Side-chain changes in a nanobody against a Leptotrichiaceae RNA-binding protein

The target is an RNA-binding protein from Leptotrichiaceae, possibly a single domain of it: MSKYLKTVSFWIDELIQDKDKYEIKEETQGKNLNIYVDVQKSCMGKIIGRNGNIITAIRNQINTISKKDKMNVKIIVKDI

The starting nanobody (VHH) is: QVQLQESGGGLVQAGGSLRLSCAASGNPVSNLEVGWYRQAPGKEREFVAGIYRRYFSYADSVKGRFTISRDNAKNTVYLQMNSLKPEDTAVYYCAAGEYSSGYQYWGQGTQVTVSS

Predicted starting complex, target first:
């Protein structure tokens, strides 16, 4: 699994204590990597944060790493 | 110390399906990152799919066709390969390790041959 998935999963694991309430999948396409975070609706706010500040922080950390690697990484959060 | 044994390889026609198995010993697969790699002749070994807990990783070339899964009671990880193509022909290797450390253990490989 990619270092990007490992970084995202570390954050989600800290934010959501019940591990059955989310699932994470990554798919690569050349220099593009999509990370899908499927989470129960009741937990969505824990990932997004107030005014999107938590998901923005996660994306900023990922973008710092991906820019160095010349990768395009997208994090897609969906309710299940 | 973890030992990995692949099985389920063989010859299959294009459009067909196979299920590969990776039986582990020495550590529960529930505690391991387990992945599948493949190597075609004259090519570098490439990542196919990986599983850790409820985290999944797929290469673009196999997304939508291959599914990785785990049976904790059998201490086994599976790769379900559907809609097989001649370009999927390779030796398939199971790999395992600690999630933070990457893959430390490797199986001997199983041959998958897809004919048209």
């Amino acid at each position: 699994m990619s270092k990007y998935l490992k970084t995202v999963s570390f954050w989600i694991d800290e934010l959501i204590q019940d591990k059955d309430k989310y699932e994470i999948k990554e798919e690569t396409q050349g220099k593009n990597l999509n990370i899908y975070v499927d989470v129960q609706k009741s937990c969505m706010g824990k990932i997004i944060g107030r005014n999107g500040n938590i998901i923005t922080a996660i994306r900023n950390q990922i973008n710092t790493i991906s820019k160095k690697d010349k990768m395009n990484v997208k994090i897609i959060v969906k309710d299940i | 110390q973890v030992q990995l044994q692949e099985s389920g390889g063989g010859l299959v026609q294009a459009g067909g399906s196979l299920r590969l198995s990776c039986a582990a010993s020495g550590n529960p697969v529930s505690n391991l990152e387990v992945g599948w790699y493949r190597q075609a002749p004259g090519k570098e070994r490439e990542f196919v799919a990986g599983i850790y807990r409820r985290y999944f990783s797929y290469a673009d070339s196999v997304k939508g066709r291959f599914t990785i899964s785990r049976d904790n009671a059998k201490n086994t990880v599976y790769l379900q390969m559907n809609s097989l193509k001649p370009e999927d022909t390779a030796v398939y290797y199971c790999a395992a390790g600690e999630y933070s450390s990457g893959y430390q253990y490797w199986g001997q490989g199983t041959q998958v041959t897809v004919s048209s």

The site includes the target's N-terminal M1, the helical residues L5, K6, S9, D13, K19 and D20, and a strand running from Y22 to Q29. The nanobody's CDR2 lies along that strand, paired backbone to backbone, while CDR1 and CDR3 reach toward M1 and K6. Numbering is sequential along each chain, with no antibody scheme, and all substitutions are in the binder. Every structure and outcome here is computed, with designs judged at the predicted interface rather than measured. Each variant is compared with the baseline, the best design up to that point.

The first variant, Y to W at position 99 in CDR3, is predicted to bind far worse. The tyrosine rests against the target's K6, hydrogen bonds to it through the backbone, and also hydrogen bonds to S9. Tryptophan is bulkier and lacks the hydroxyl, so it may fit this spot poorly, though the variant has no reliable pose to inspect.

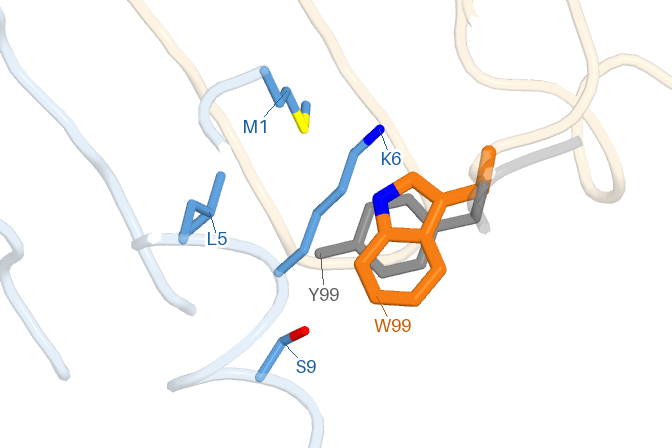
Y to W at position 99 near target M1, L5, K6 and S9, with the old side chain gray, the new one orange and target residues blue. Here and below, any dashes link polar atoms that lie close in one sampled model; some don't hold up in repeat predictions, and the text doesn't count them.

Combining F to Y at position 56, Y to W at position 58 and S to T at position 100 is expected to help. Both CDR2 aromatics keep their backbone hydrogen bonds to the target strand and still lie against its K25, although residue 56 gives up contact with E23. Residue 100 makes no lasting contact either way, and the binder's R53 leaves the like-charged target K19. A broader ring over the lysine's aliphatic stem could be useful, but no substitution is isolated. All three enter the baseline.

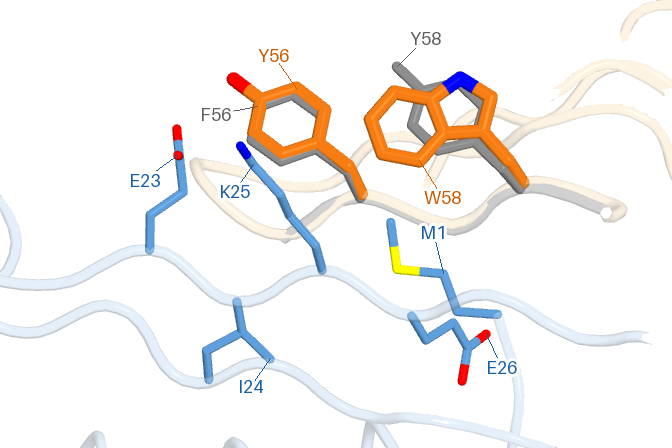
F to Y at position 56 and Y to W at position 58, with target E23 through E26.

R to I at position 54 together with S to W at position 57 ranks much lower. In the baseline, R54 forms a salt bridge with the target's E23, and S57 hydrogen bonds to its E26. Hydrophobic replacements are poor partners for those carboxylates, and either could explain why no convincing complex emerges.

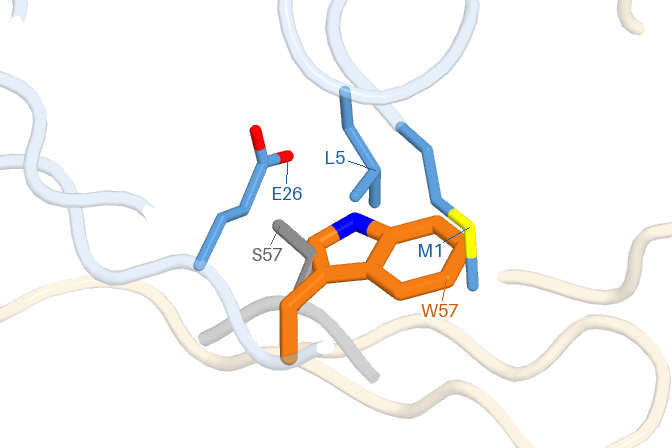
S to W at position 57, laid onto the baseline pose, with target M1, L5 and E26.

E to D at position 33 in CDR1 is computed to be strongly unfavorable. Aspartate retains the glutamate's hydrogen bond to the target's M1 backbone and its salt bridge with K6. Elsewhere, however, the binder's R54 loses its E23 salt bridge and I24 backbone bond and moves against target K19 and Y22. My inference is that a shorter acid reaches the same partners only by shifting the binder at the expense of CDR2.

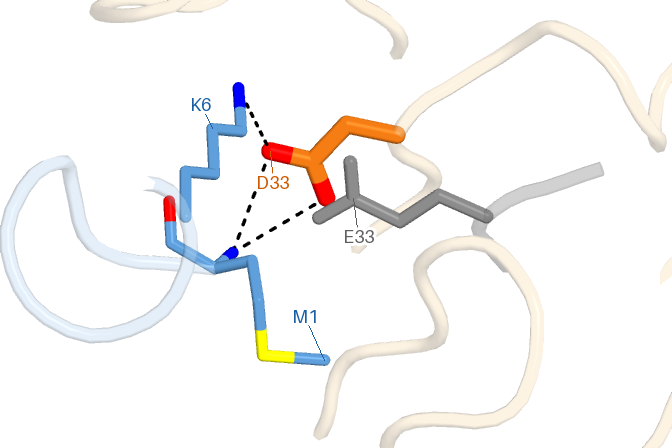
E to D at position 33, with target M1 and K6.

With Y to K at position 56, the design is predicted to bind much worse. The tyrosine lies on the target's K25 while its backbone pairs with I24 and E26. Lysine removes the flat ring and puts a positive charge near another one, which may be why the model cannot place this variant reliably.

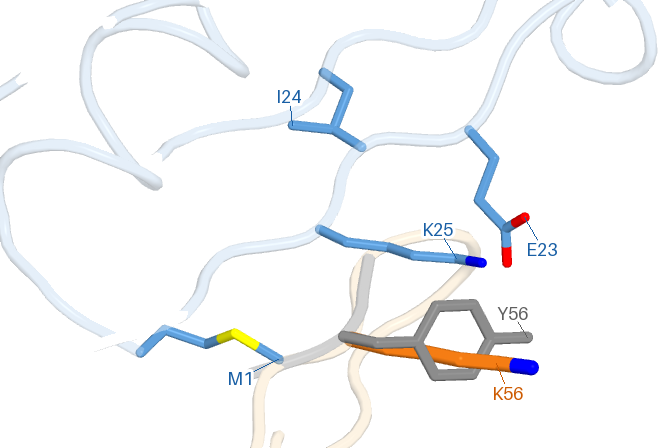
Y to K at position 56, with target E23, I24 and K25.

Y to R at position 56 is also expected to hurt badly. Arginine has a planar end group, but it too replaces the ring on target K25 with a cation, and the pose is again uncertain. The nearby target E23 apparently does not make up for that.

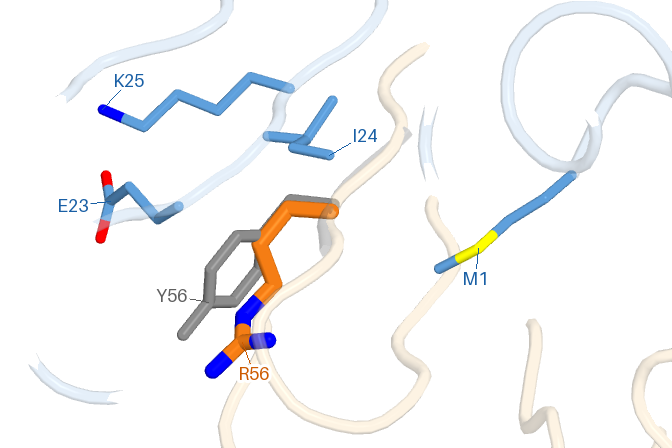
Y to R at position 56, with target E23, I24 and K25.

A variant with Y to H at position 55, S to H at position 57 and Y to G at position 99 ranks far lower. Baseline Y55 sits among the target's M1, S9, Y22 and I24 and hydrogen bonds to D13 and Y22. Histidine offers that patch less hydrophobic surface, while the other substitutions alter the partners of target E26 and K6. No dependable pose results, and the blame cannot be divided.

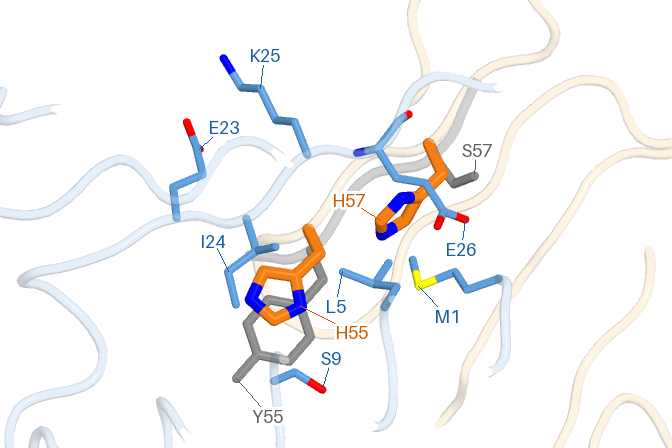
Y to H at position 55 and S to H at position 57, laid onto the baseline pose, with target M1, S9, I24 and E26.

On its own, Y to G at position 99 is predicted to be highly deleterious. Glycine could still supply a backbone bond to target K6, but it has nothing to lay against that lysine or extend to S9, and it likely loosens the loop. This substitution alone is enough to lose a well-defined complex, so the preceding variant says little about the histidines.

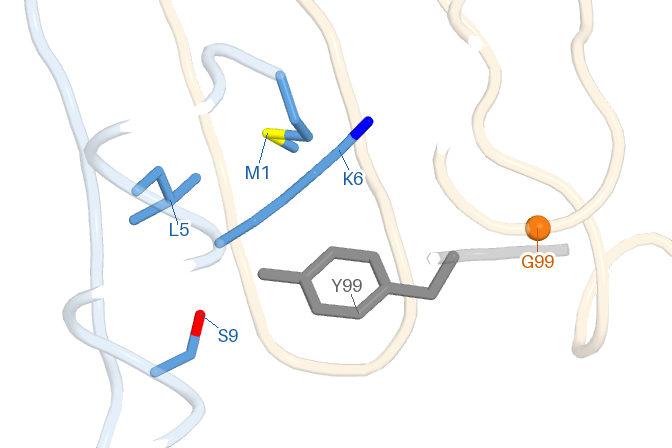
Y to G at position 99, with target L5, K6 and S9.

Y to F at position 55 plus S to G at position 101 is predicted to bind far better. Phenylalanine gives up the hydrogen bonds to target D13 and Y22, keeps the packing against M1, S9, Y22 and I24, and adds L5. This largely hydrophobic pocket plausibly prefers a plain ring to a hydroxyl that must shed water to enter. Residue 101 has no stable target contact, but glycine could affect the shape of CDR3, so the credit belongs to the pair. Both are kept, even though binder R53 is back beside target K19.

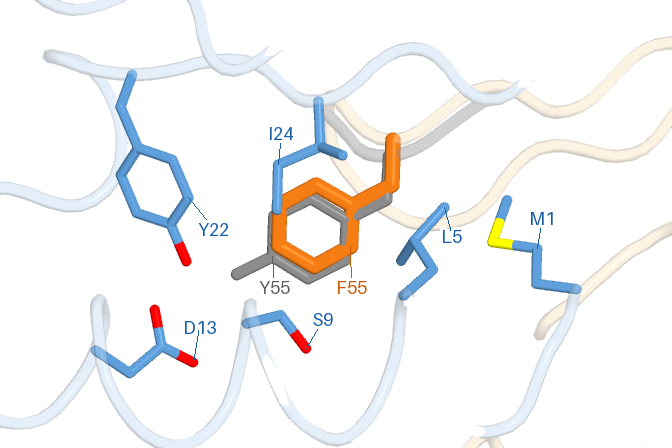
Y to F at position 55, with target M1, L5, S9, D13, Y22 and I24.

A to V at position 59 is computed to be favorable. Either side chain only grazes the target's T28, so direct contact explains little. Next door, binder W58 gains packing against target E27, although binder D60 also comes near that like charge. Valine suits extended backbones and may steady this end of CDR2. It joins the baseline.

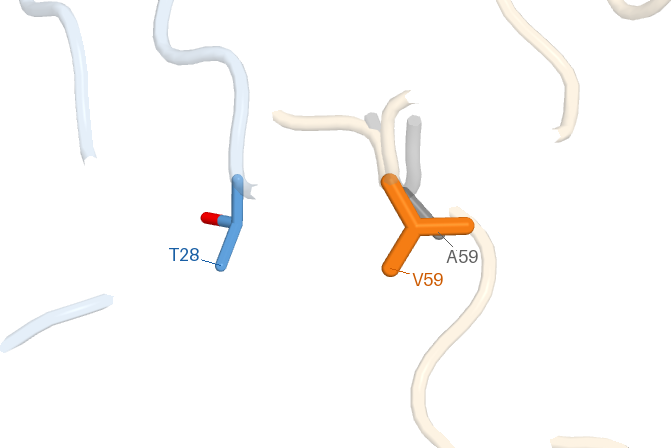
A to V at position 59, with target T28.

Y to E at position 99 is expected to hurt a great deal. An acid might seem a natural partner for the target's K6, yet no credible pose is found. Charge apparently cannot stand in for a ring that covers the lysine and carries a hydroxyl out to S9.

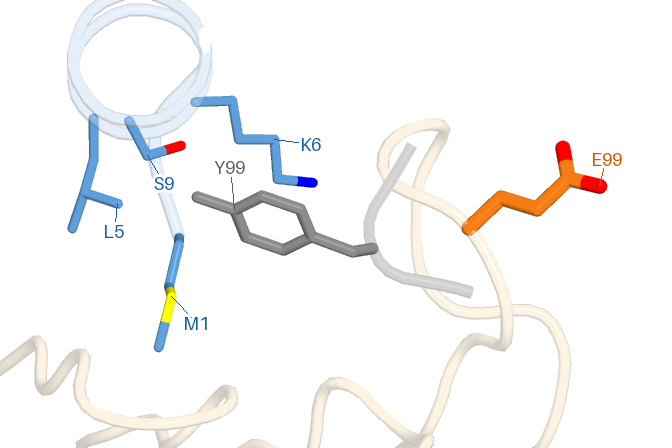
Y to E at position 99, laid onto the baseline pose, with target L5, K6 and S9.

Pairing I to W at position 51 with W to H at position 58 ranks far below the baseline. I51 only brushes the target's M1, whereas W58 spans its K25 and E27. The added bulk at 51 could disturb CDR2, and histidine would cover less of the strand. With the pose unresolved, both remain possible causes.

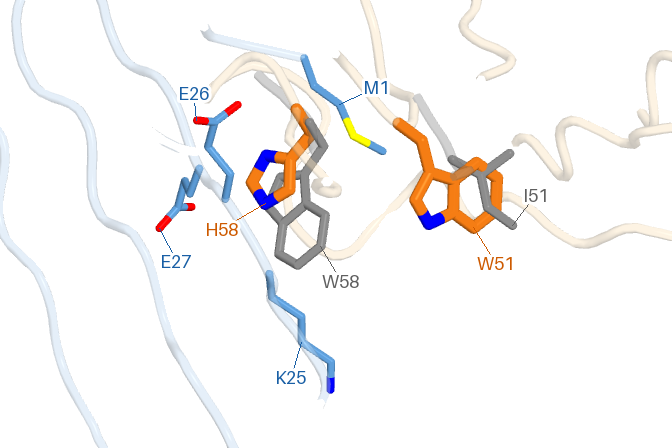
I to W at position 51 and W to H at position 58, laid onto the baseline pose, with target M1, K25 and E27.

Y to F at position 52, W to N at position 58 and Y to S at position 99 are together predicted to be strongly deleterious. The original rings contact target M1, K25 and E27, and K6, respectively. Shrinking residues 58 and 99 to small polar side chains probably sacrifices considerable packing, but without a trustworthy pose the milder change at 52 cannot be judged.

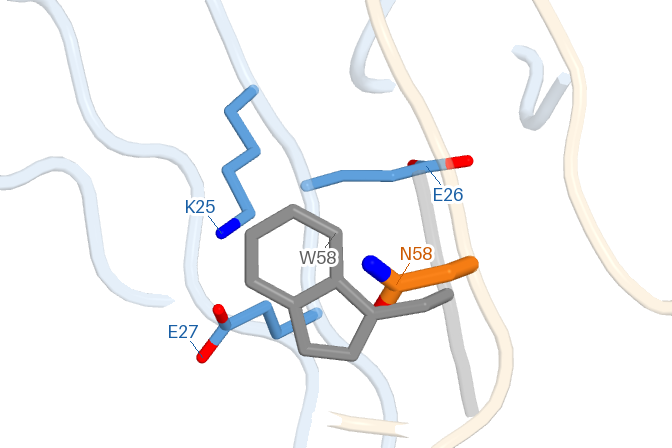
W to N at position 58, with target K25, E26 and E27.

E to F at position 33 with Y to W at position 56 is predicted to bind much worse. Phenylalanine can reproduce neither the salt bridge to target K6 nor the side-chain hydrogen bond to the M1 backbone. Tryptophan keeps a ring available for target K25 but may be too large. The binder's placement is uncertain, and neither effect is isolated.

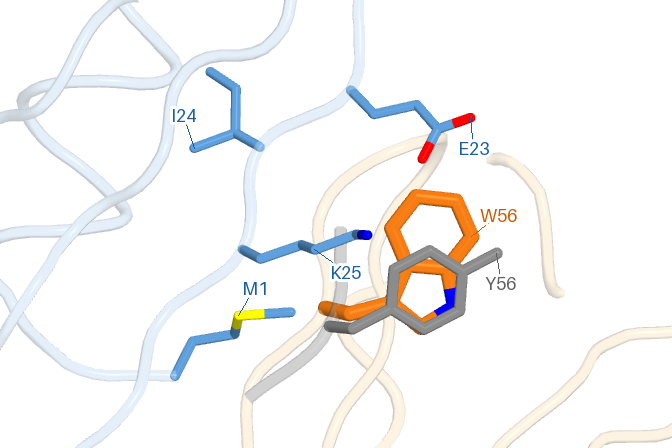
Y to W at position 56, with target E23, I24 and K25.

The combination of V to F at position 59 and Y to F at position 99 is computed to be very unfavorable. F99 keeps the backbone bond to target K6 and packs against L5, K6 and F10, but the S9 hydrogen bond is gone. F59 presses on target T28, while binder W58 loses its contact with E27. The new hydrophobic contacts evidently do not compensate, and either the missing hydroxyl or the bulk at 59 could be responsible.

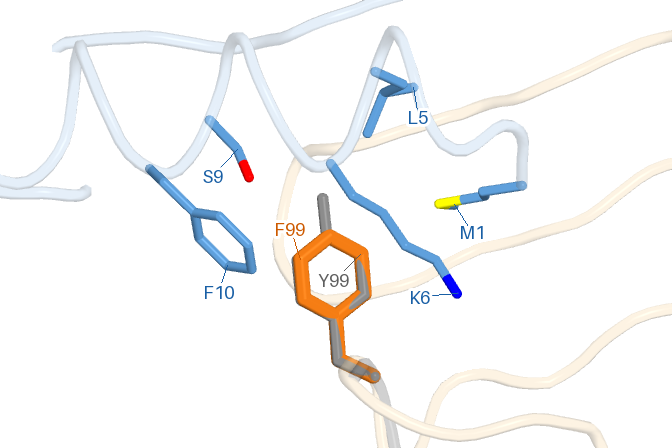
Y to F at position 99, with target L5, K6, S9 and F10.

R to Y at position 54 ranks much lower. Tyrosine preserves the backbone bond to target I24, but leaves E23 to lie against K19 and hydrogen bond to D20. Those new contacts seem a poor exchange for arginine's packing and salt bridge with E23.

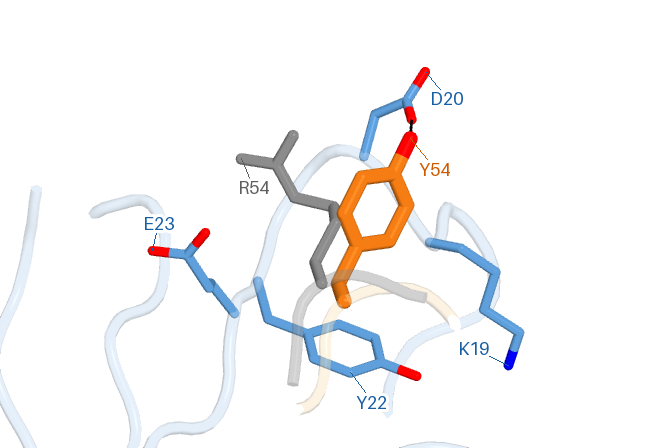
R to Y at position 54, with target K19, D20, Y22 and E23.

Y to L at position 99 is expected to hurt severely. Leucine could offer target K6 some hydrophobic surface, but it has no flat ring and no way to hydrogen bond to S9 through its side chain. No reliable complex is modelled, so greasiness alone seems insufficient here.

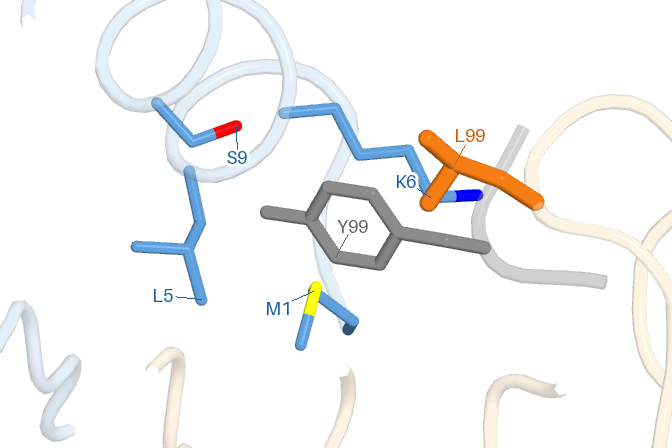
Y to L at position 99, with target L5, K6 and S9.

R to K at position 54 alongside S to H at position 57 is predicted to bind far worse. Lysine still touches target E23 and pairs with the I24 backbone, but the salt bridge disappears despite the conserved charge. Histidine keeps the hydrogen bond to target E26 and adds contact with M1. The lost bridge fits the other results at 54, though crowding by histidine cannot be excluded.

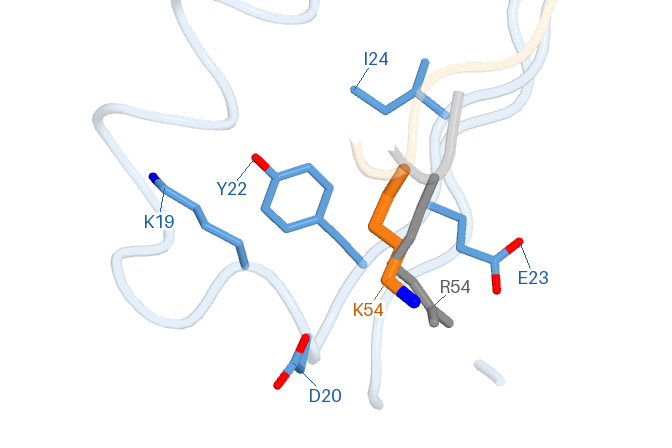
R to K at position 54, with target Y22, E23 and I24.

Y to M at position 52, F to Y at position 55 and S to L at position 57 together rank far lower. They remove a ring from target M1, return a hydroxyl to the pocket by L5, and take away the hydrogen bond to E26. The model finds no secure pose. Earlier designs dock with Y55, so that reversal is unlikely to be the whole explanation.

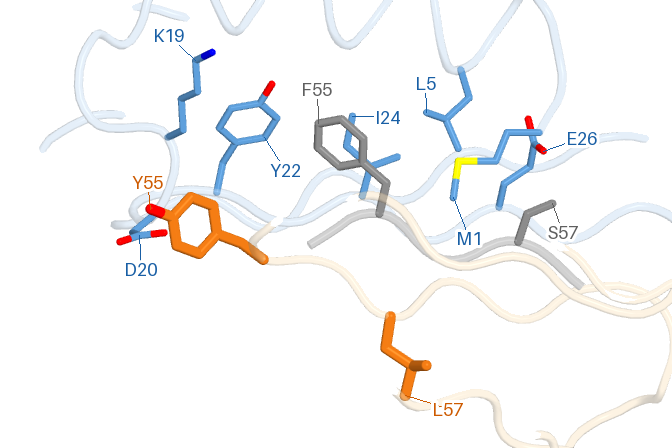
F to Y at position 55 and S to L at position 57, laid onto the baseline pose, with target M1, L5, Y22, I24 and E26.

The best design overall carries F55, Y56, W58, V59, T100 and G101. It has a confidently modelled interface and is predicted to bind far better than the starting nanobody: QVQLQESGGGLVQAGGSLRLSCAASGNPVSNLEVGWYRQAPGKEREFVAGIYRRFYSWVDSVKGRFTISRDNAKNTVYLQMNSLKPEDTAVYYCAAGEYTGGYQYWGQGTQVTVSS

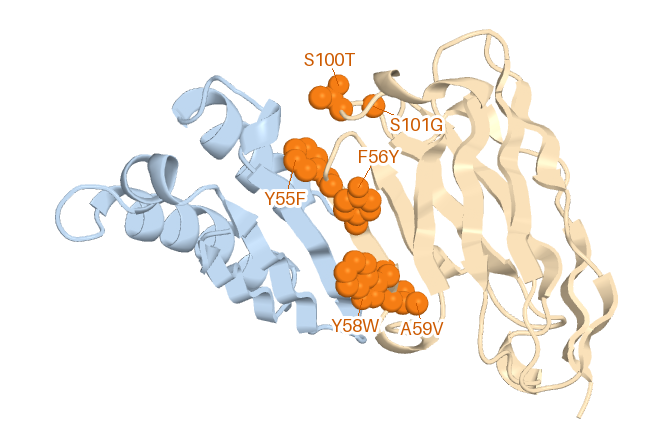
The final complex, with the target pale blue, the binder pale orange and the side chains that differ from the start as orange spheres.

For this target, the predictions favor a CDR2 whose backbone pairs with the strand at I24, E26 and T28. On the binder, they favor phenylalanine at 55 in the pocket around target M1, L5, Y22 and I24, tyrosine at 56 and tryptophan at 58 over target K25, and valine at 59. The support for the choices at 55, 56 and 58 comes from combined substitutions.

The favored polar anchors are a full-length glutamate at 33 for target M1 and K6, arginine at 54 for E23, and tyrosine at 99 for K6 and S9. The best design also retains Y52 against target M1, R53 paired with D13, and a small S57 at E26, none of them tested alone. The predictions argue against a positive charge at 56, a shorter acid at 33, and giving up the salt bridge at 54. They also argue against replacing Y99, since every variant that does so ranks far lower.